The target is choline kinase from Mucilaginibacter, possibly a single domain of it.

Target sequence: MVEITNLKSSFKKLGMGAQFIQQAERLGVHTLGDIMKANLPALKQNKEFTYSWYIDVLNLLKKHNLLRKFQERQWS

Starting nanobody, numbered sequentially and not by an antibody scheme: DVQLVESGGGLVQAGGSLRLSCAASGFTGIVIIMYWGRQAPGKGREWVSGIYLDVDTIYYADSVKGRFTISRDNAKNTLYLQMNNLKPEDTALYYCARHVYSPRFYDYWGQGTQVTVSS

A model of the two together, with the target as the first chain:
């Protein structure tokens, strides 16, 4: 079960590295909640949205049991 | 020439089974997601099931969980959907898709295969 505090926690508190956080800030996302609400097609147009950054996002979502919900929100 | 070709659709009675196949060819780059979607007449697209390759995760929509099984055969470059205990509400055009990095993000879709479940 995903705790509400994890959706609002900073990426630093979630243990993400400085490079990930810098890319996230340039993309305008700061929390897992921001990722869950994101317009993913629009973000993918940004050069900071790289393959490795995206895989880190997917792994983070999986760790927090959010990957299924994330996919459902992107398709609704 | 990138291609996704679905097959295995048809008319089946409620409670029946079908196995869909999606043969892929011409792809380069990194496949991030392989998935099945469906679209019933007059309705929006619905995500059915998918495989996230790099994070080794399989997804099923609640409406199909326990009845449908996604699988793949890498040697044949083919994605499958085993559909059991079919219901009239499963009637739709079923299409496979890929989300790919090469070296930009692309989405590719097949033309779909019709599944019709009679009551």
């Amino acid at each position: 079960m995903v705790e509400i505090t994890n959706l609002k926690s900073s990426f630093k508190k979630l243990g993400m590295g400085a490079q990930f956080i810098q890319q996230a800030e340039r993309l305008g996302v700061h929390t897992l909640g921001d990722i869950m609400k994101a317009n993913l097609p629009a973000l993918k147009q940004n050069k900071e949205f790289t393959y490795s950054w995206y895989i880190d996002v997917l792994n983070l979502l999986k760790k927090h049991n959010l990957l299924r919900k994330f996919q459902e929100r992107q398709w609704s | 020439d990138v291609q996704l070709v679905e097959s295995g659709g048809g008319l089946v009675q409620a409670g029946g089974s079908l196995r869909l196949s999606c043969a892929a060819s011409g792809f380069t780059g990194i496949v991030i997601i392989m998935y099945w979607g469906r679209q019933a007449p007059g309705k929006g697209r619905e995500w059915v099931s998918g495989i996230y390759l790099d994070v080794d995760t399989i997804y099923y929509a609640d409406s199909v969980k326990g009845r449908f099984t996604i699988s793949r055969d890498n040697a044949k470059n083919t994605l499958y959907l085993q559909m059991n205990n079919l219901k009239p509400e499963d009637t739709a055009l079923y299409y496979c898709a890929r989300h790919v990095y090469s070296p930009r993000f692309y989405d590719y879709w097949g033309q779909g295969t019709q599944v019709t479940v009679s009551s």

Every structure and binding outcome here is computed, not measured.

Should the nanobody change Y52I go into the affinity-maturation round? No; it is predicted to undermine binding severely. In the starting design, our template, Y52 in CDR2 lies against the target's L58, L67 and Q71 and hydrogen-bonds to that glutamine. With isoleucine, the binder cannot be placed reliably. A shorter, branched side chain probably fails to cover the same surface.

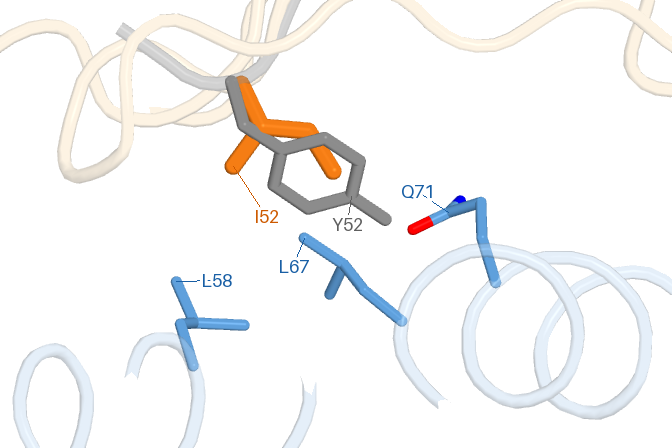
Y52I is laid onto the template's pose beside target L58, L67 and Q71, with the old side chain gray, the new one orange and target residues blue. Dashes in these pictures mark polar contacts in a single prediction; some don't hold up in repeat predictions, and the text doesn't count them.

Is Y101E likely to make the binder stickier? No, it is predicted to be far less sticky. Y101 in CDR3 rests on the target's Y51, whereas the glutamate variant finds no convincing position. Putting a charge where one ring met another presumably removes useful packing.

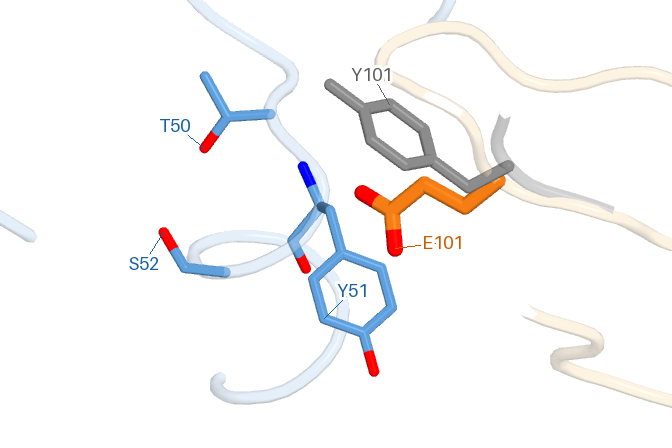
Y101E is overlaid on the template's pose near target T50, Y51 and S52.

Does Y52W impair binding? Yes, predicted binding is impaired, though less than with isoleucine. How this variant sits is uncertain. Tryptophan remains aromatic but may be too bulky for the space tyrosine fills beside the target's L58, L67 and Q71.

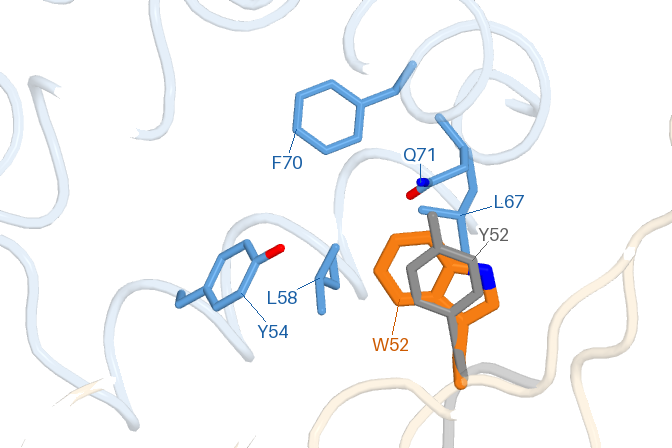
Y52W is placed in the template's pose among target Y54, L58, L67, F70 and Q71.

In your view, does H99Y make the binder stick better? No, it makes computed binding much worse. H99 in CDR3 touches the target's K44 and hydrogen-bonds to it. The variant yields no trustworthy complex, so we can only infer that the larger ring fits poorly there.

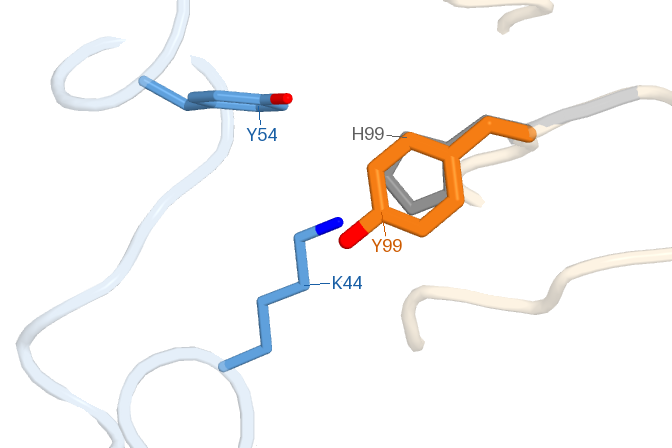
H99Y is superimposed on the template's pose beside target K44 and Y54.

Any binding benefit from H99E? Yes, a predicted benefit. Where histidine offered the target's K44 a hydrogen bond, glutamate forms a salt bridge, and it also hydrogen-bonds to target Y54. Pairing opposite charges likely explains the gain, which comes even though binder Y59 loses its hydrogen bond to target E72. H99E joins the template.

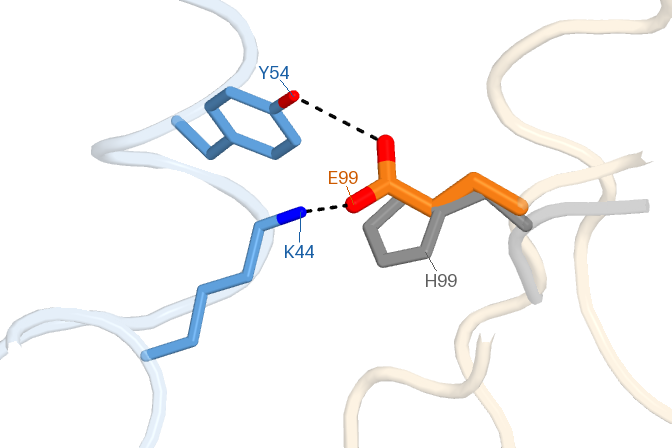
H99E is shown with target K44 and Y54.

Up, down or flat: how does Y101F affect binding? Flat, by prediction. Phenylalanine leans on the target's Y51 just as tyrosine does. Set beside the glutamate variant, this suggests that the ring matters and the hydroxyl is dispensable. The template keeps Y101.

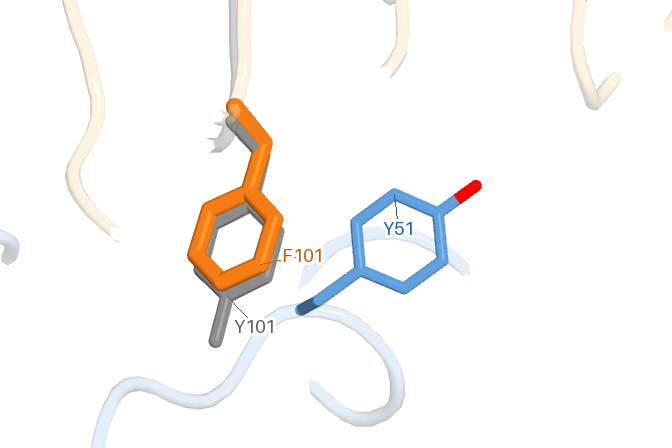
Y101F appears next to target Y51.

Should D56N and P103G go into the maturation round together? They are optional; modelled binding seems unaffected. CDR2 position 56 only grazes the target's K62 with either side chain, and CDR3 position 103 has no lasting contact before or after. Neither change is carried forward.

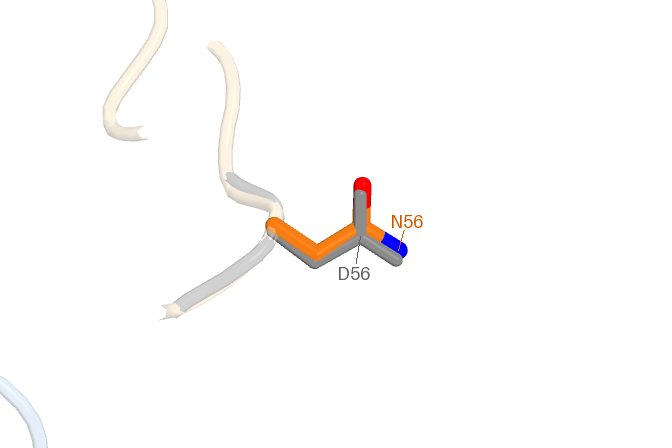
D56N is shown with no target residue near enough to draw.

Are V55I and F105L together likely to make the binder stickier? No, binding is expected to be about unchanged. In CDR2, isoleucine preserves valine's packing against target L58 and N59 and the backbone hydrogen bond to K62. In CDR3, leucine still meets target K44, F49 and Y54, and adds a backbone hydrogen bond to Q45. Similar hydrophobic side chains appear to do similar work, and the template stays as it is.

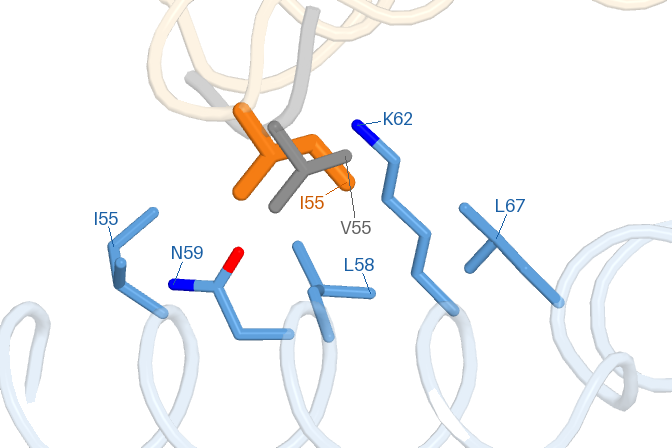
The binder's V55I is drawn with the target's I55, L58, N59, K62 and L67.

Does I33N impair binding? No, it improves predicted binding. Isoleucine at this CDR1 position merely rests against the target's Q71, while asparagine hydrogen-bonds to it. One amide is plausibly a better partner for another than a hydrocarbon is. Binder D107 also gains a salt bridge with target K44, and I33N enters the template.

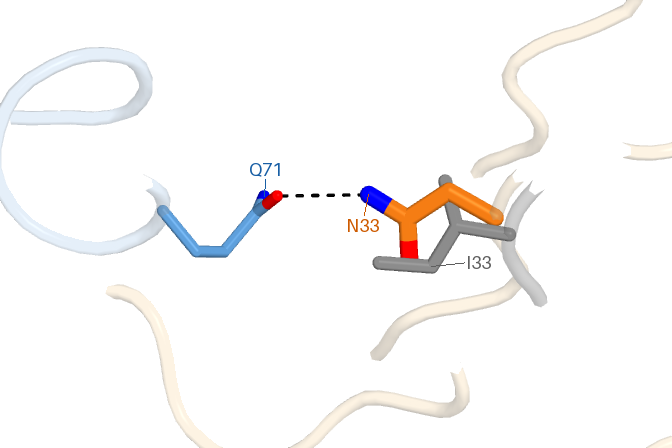
I33N is shown beside target Q71.

What do you think: does E99F make the binder stick better? No, predicted binding becomes far worse. Phenylalanine can supply neither the salt bridge to target K44 nor the hydrogen bond to target Y54, and no dependable binding arrangement emerges. Both tyrosine and phenylalanine have now fared badly here, which suggests a site that prefers an acid to a large ring.

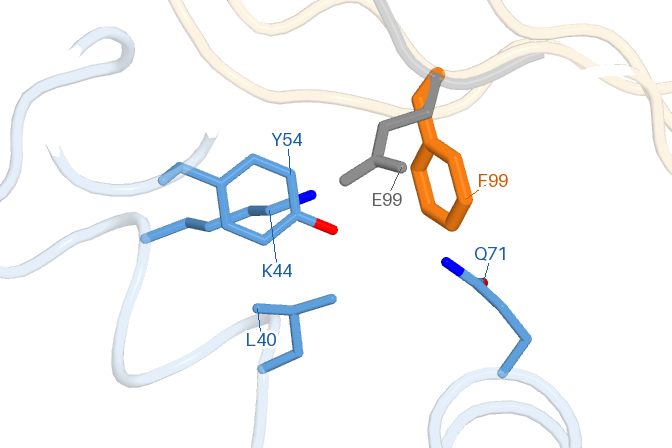
E99F is drawn with target L40, K44, Y54 and Q71.

Any benefit from combining Y52N with F105Y? None; the pair is a large predicted liability. In the template, Y52 covers target L58, L67 and Q71, while F105 nestles among target K44, F49, T50, Y51 and Y54. The variant's placement is unresolved. Earlier losses at position 52 make Y52N the natural suspect, but the effects of the two changes cannot be separated.

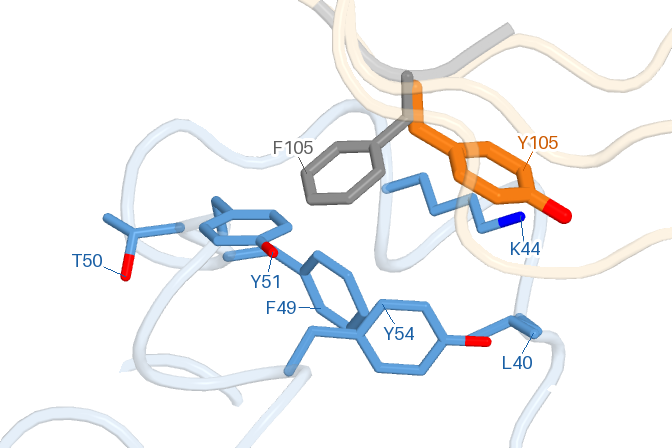
F105Y is laid onto the template's pose among target L40, K44, F49, T50, Y51 and Y54.

Does D107E send binding up, send it down or leave it flat? The prediction is flat. Aspartate at this CDR3 position forms a salt bridge with the target's K44, which the longer glutamate hardly brushes. That bridge therefore seems to add little, perhaps because binder E99 already pairs with the same lysine. The template retains D107.

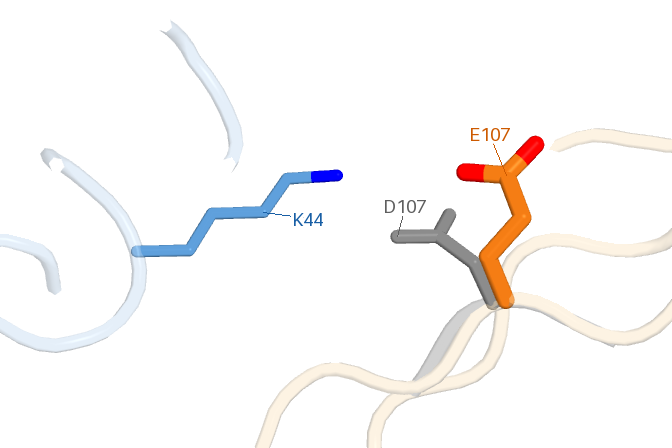
D107E appears with target K44.

Should Y35M and F105R go forward together? Yes; the pair is predicted to boost binding and joins the template. In CDR1, methionine keeps tyrosine's packing against target W75 without its hydrogen bond. Arginine at 105 gives up phenylalanine's contacts and finds no stable replacement.

Elsewhere the interface rearranges. Binder N33 gains a hydrogen bond to target W75, binder A97 packs against that same ring, and binder M34 makes a backbone hydrogen bond to target Q71. Meanwhile the binder's R45 and W47 leave target W75, and its Y52 loses the hydrogen bond to target Q71. This variant alone cannot tell us which change deserves the credit.

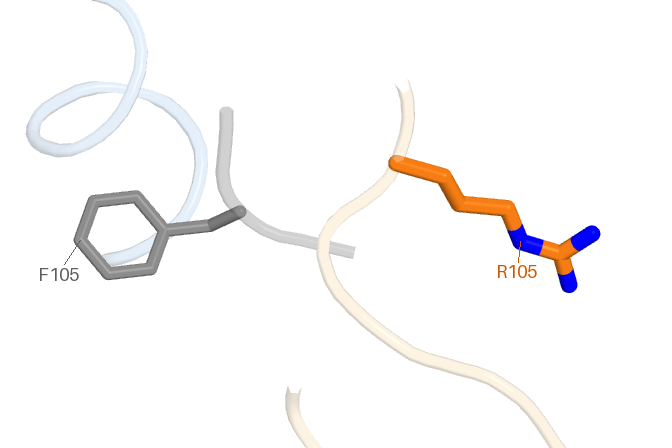
F105R is shown with the old binder laid onto the new pose and no target residue close enough to draw.

Is the reversal R105F likely to make the binder stickier? Yes, it is predicted to be stickier. Where arginine had no steady partner, phenylalanine again settles against target K44, F49, T50, Y51 and Y54, and this variant becomes the template. It differs from the template that preceded the paired change only by Y35M, so we can now credit the methionine. A favorable pair can conceal an unfavorable member.

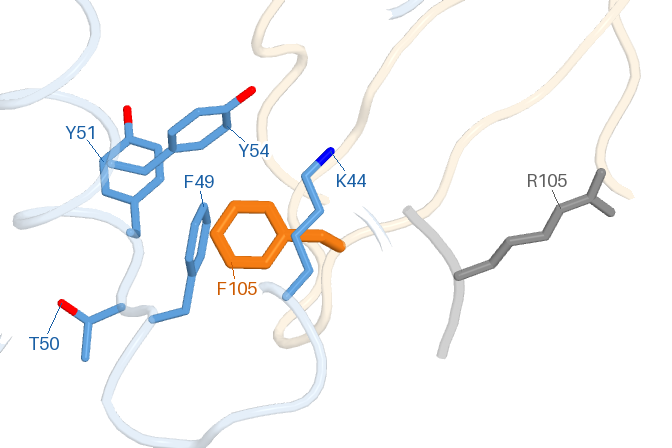
R105F is shown among target K44, F49, T50, Y51 and Y54, with the old binder laid onto the new pose.

Does D54K impair binding? No; computed binding is left essentially intact. Lysine at this CDR2 position loses aspartate's hydrogen bond to target Y51 but stays against target I55. Since even a charge reversal is tolerated, the acid seems to matter little. The template is unchanged.

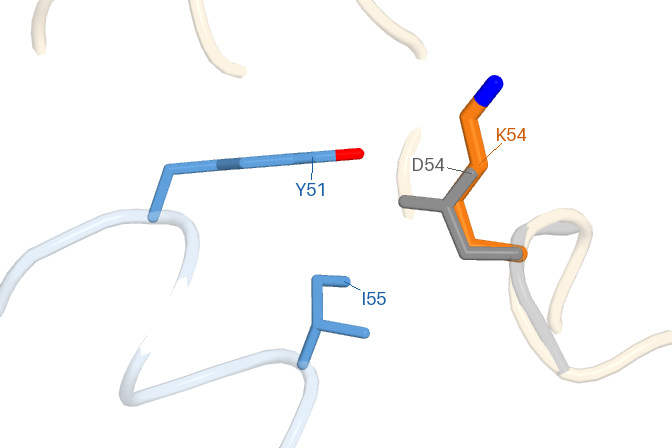
D54K is drawn beside target Y51 and I55.

Would you expect D54L to make the binder stick better? No, predicted binding stays roughly where it was. Leucine trades the hydrogen bond to target Y51 for packing against it and still touches target I55. Acidic, basic and hydrophobic side chains all serve about equally here, and the template keeps D54.

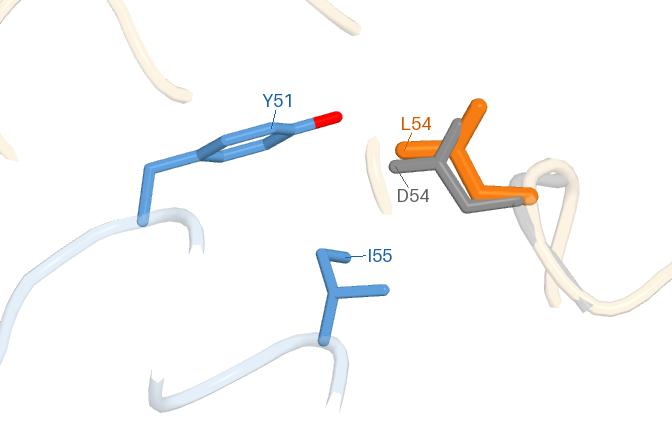
D54L is shown with target Y51 and I55.

Any binding benefit from I30W? No benefit and no harm are predicted. At this CDR1 position, tryptophan lies against the target's Y51 as isoleucine does. The extra bulk finds no new partner, and the change is not adopted.

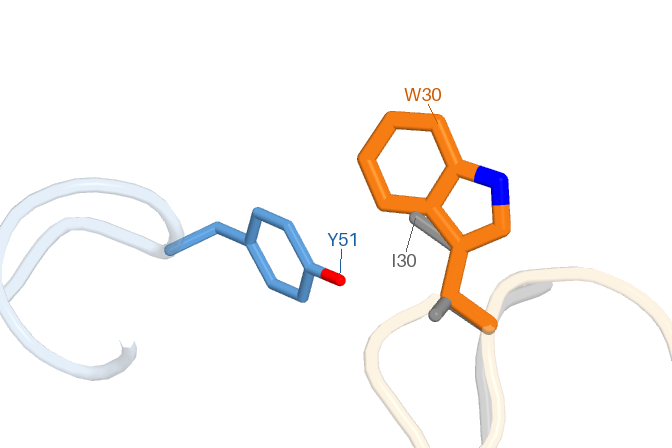
I30W appears beside target Y51.

Up, down or flat for Y59A? Predicted binding goes down. Y59 in CDR2 lies across the target's L67 and R68, whereas alanine scarcely reaches R68. Binder N33 also loses its hydrogen bonds to target Q71 and W75, although other binder residues pick up contacts there. The tyrosine may therefore both supply packing and steady the neighboring interface, and it stays.

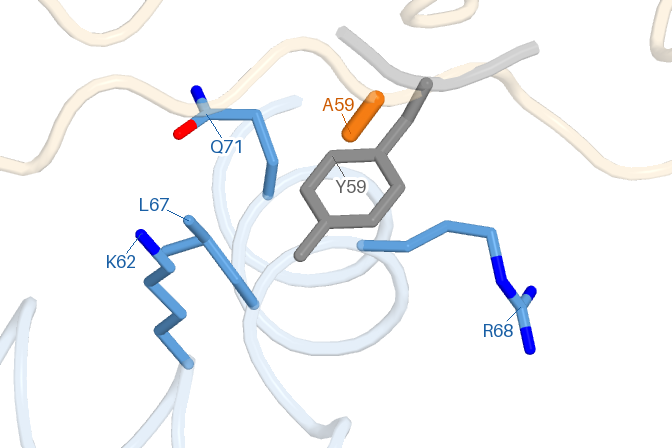
Y59A is drawn with target K62, L67, R68 and Q71.

Should F105S go into the maturation round? It is optional; predicted binding seems unaffected, and the template keeps F105. Of phenylalanine's partners, serine retains only target K44, and it adds a backbone hydrogen bond to target Q45. Binder Y101 takes up contact with target F49 and T50, which may compensate. A ring at 105 thus appears unnecessary, and arginine's poorer showing may reflect its length or its positive charge near target K44.

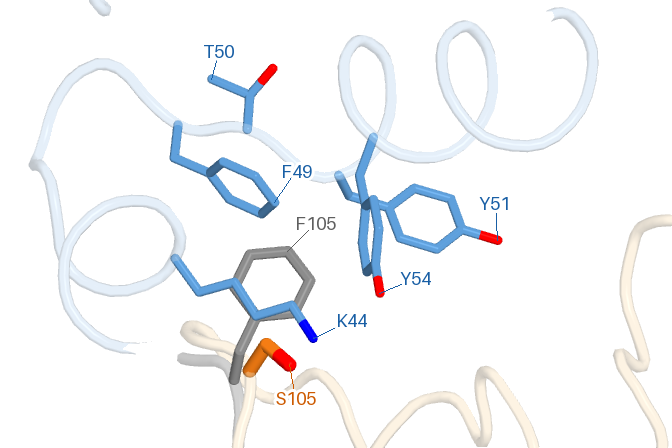
F105S is shown among target K44, F49, T50, Y51 and Y54.

The best design overall carries I33N, Y35M and H99E. It is predicted to bind far better than the starting nanobody, and its interface is modelled with confidence.

Final sequence: DVQLVESGGGLVQAGGSLRLSCAASGFTGIVINMMWGRQAPGKGREWVSGIYLDVDTIYYADSVKGRFTISRDNAKNTLYLQMNNLKPEDTALYYCAREVYSPRFYDYWGQGTQVTVSS

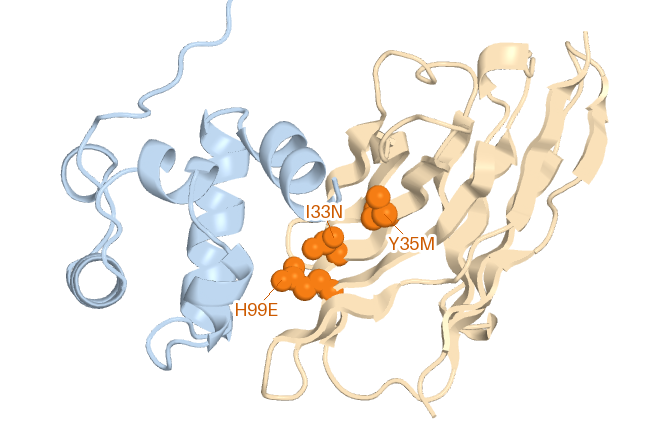
The whole final complex shows the target in pale blue and the binder in pale orange, with the side chains changed by I33N, Y35M and H99E as orange spheres.

So what does this target want from a binder? The predictions favor an acid at binder position 99, where glutamate pairs with target K44 and hydrogen-bonds to target Y54. Around the target's Q71 and W75, they favor a small hydrogen-bonding amide at binder position 33 and a flexible, hydrophobic methionine at 35. They also favor keeping the binder's aromatic packing: tyrosine at 52 against target L58, L67 and Q71, tyrosine at 59 against target L67 and R68, and tyrosine or phenylalanine at 101 against target Y51.

Touching the target does not by itself make a side chain essential. Binder positions 30, 54 and 107 accept the changes tried with little predicted effect, and even the well-packed F105 can give way to serine. What the predictions advise against is tyrosine or phenylalanine at 99, isoleucine or tryptophan at 52, glutamate at 101, alanine at 59 and arginine at 105.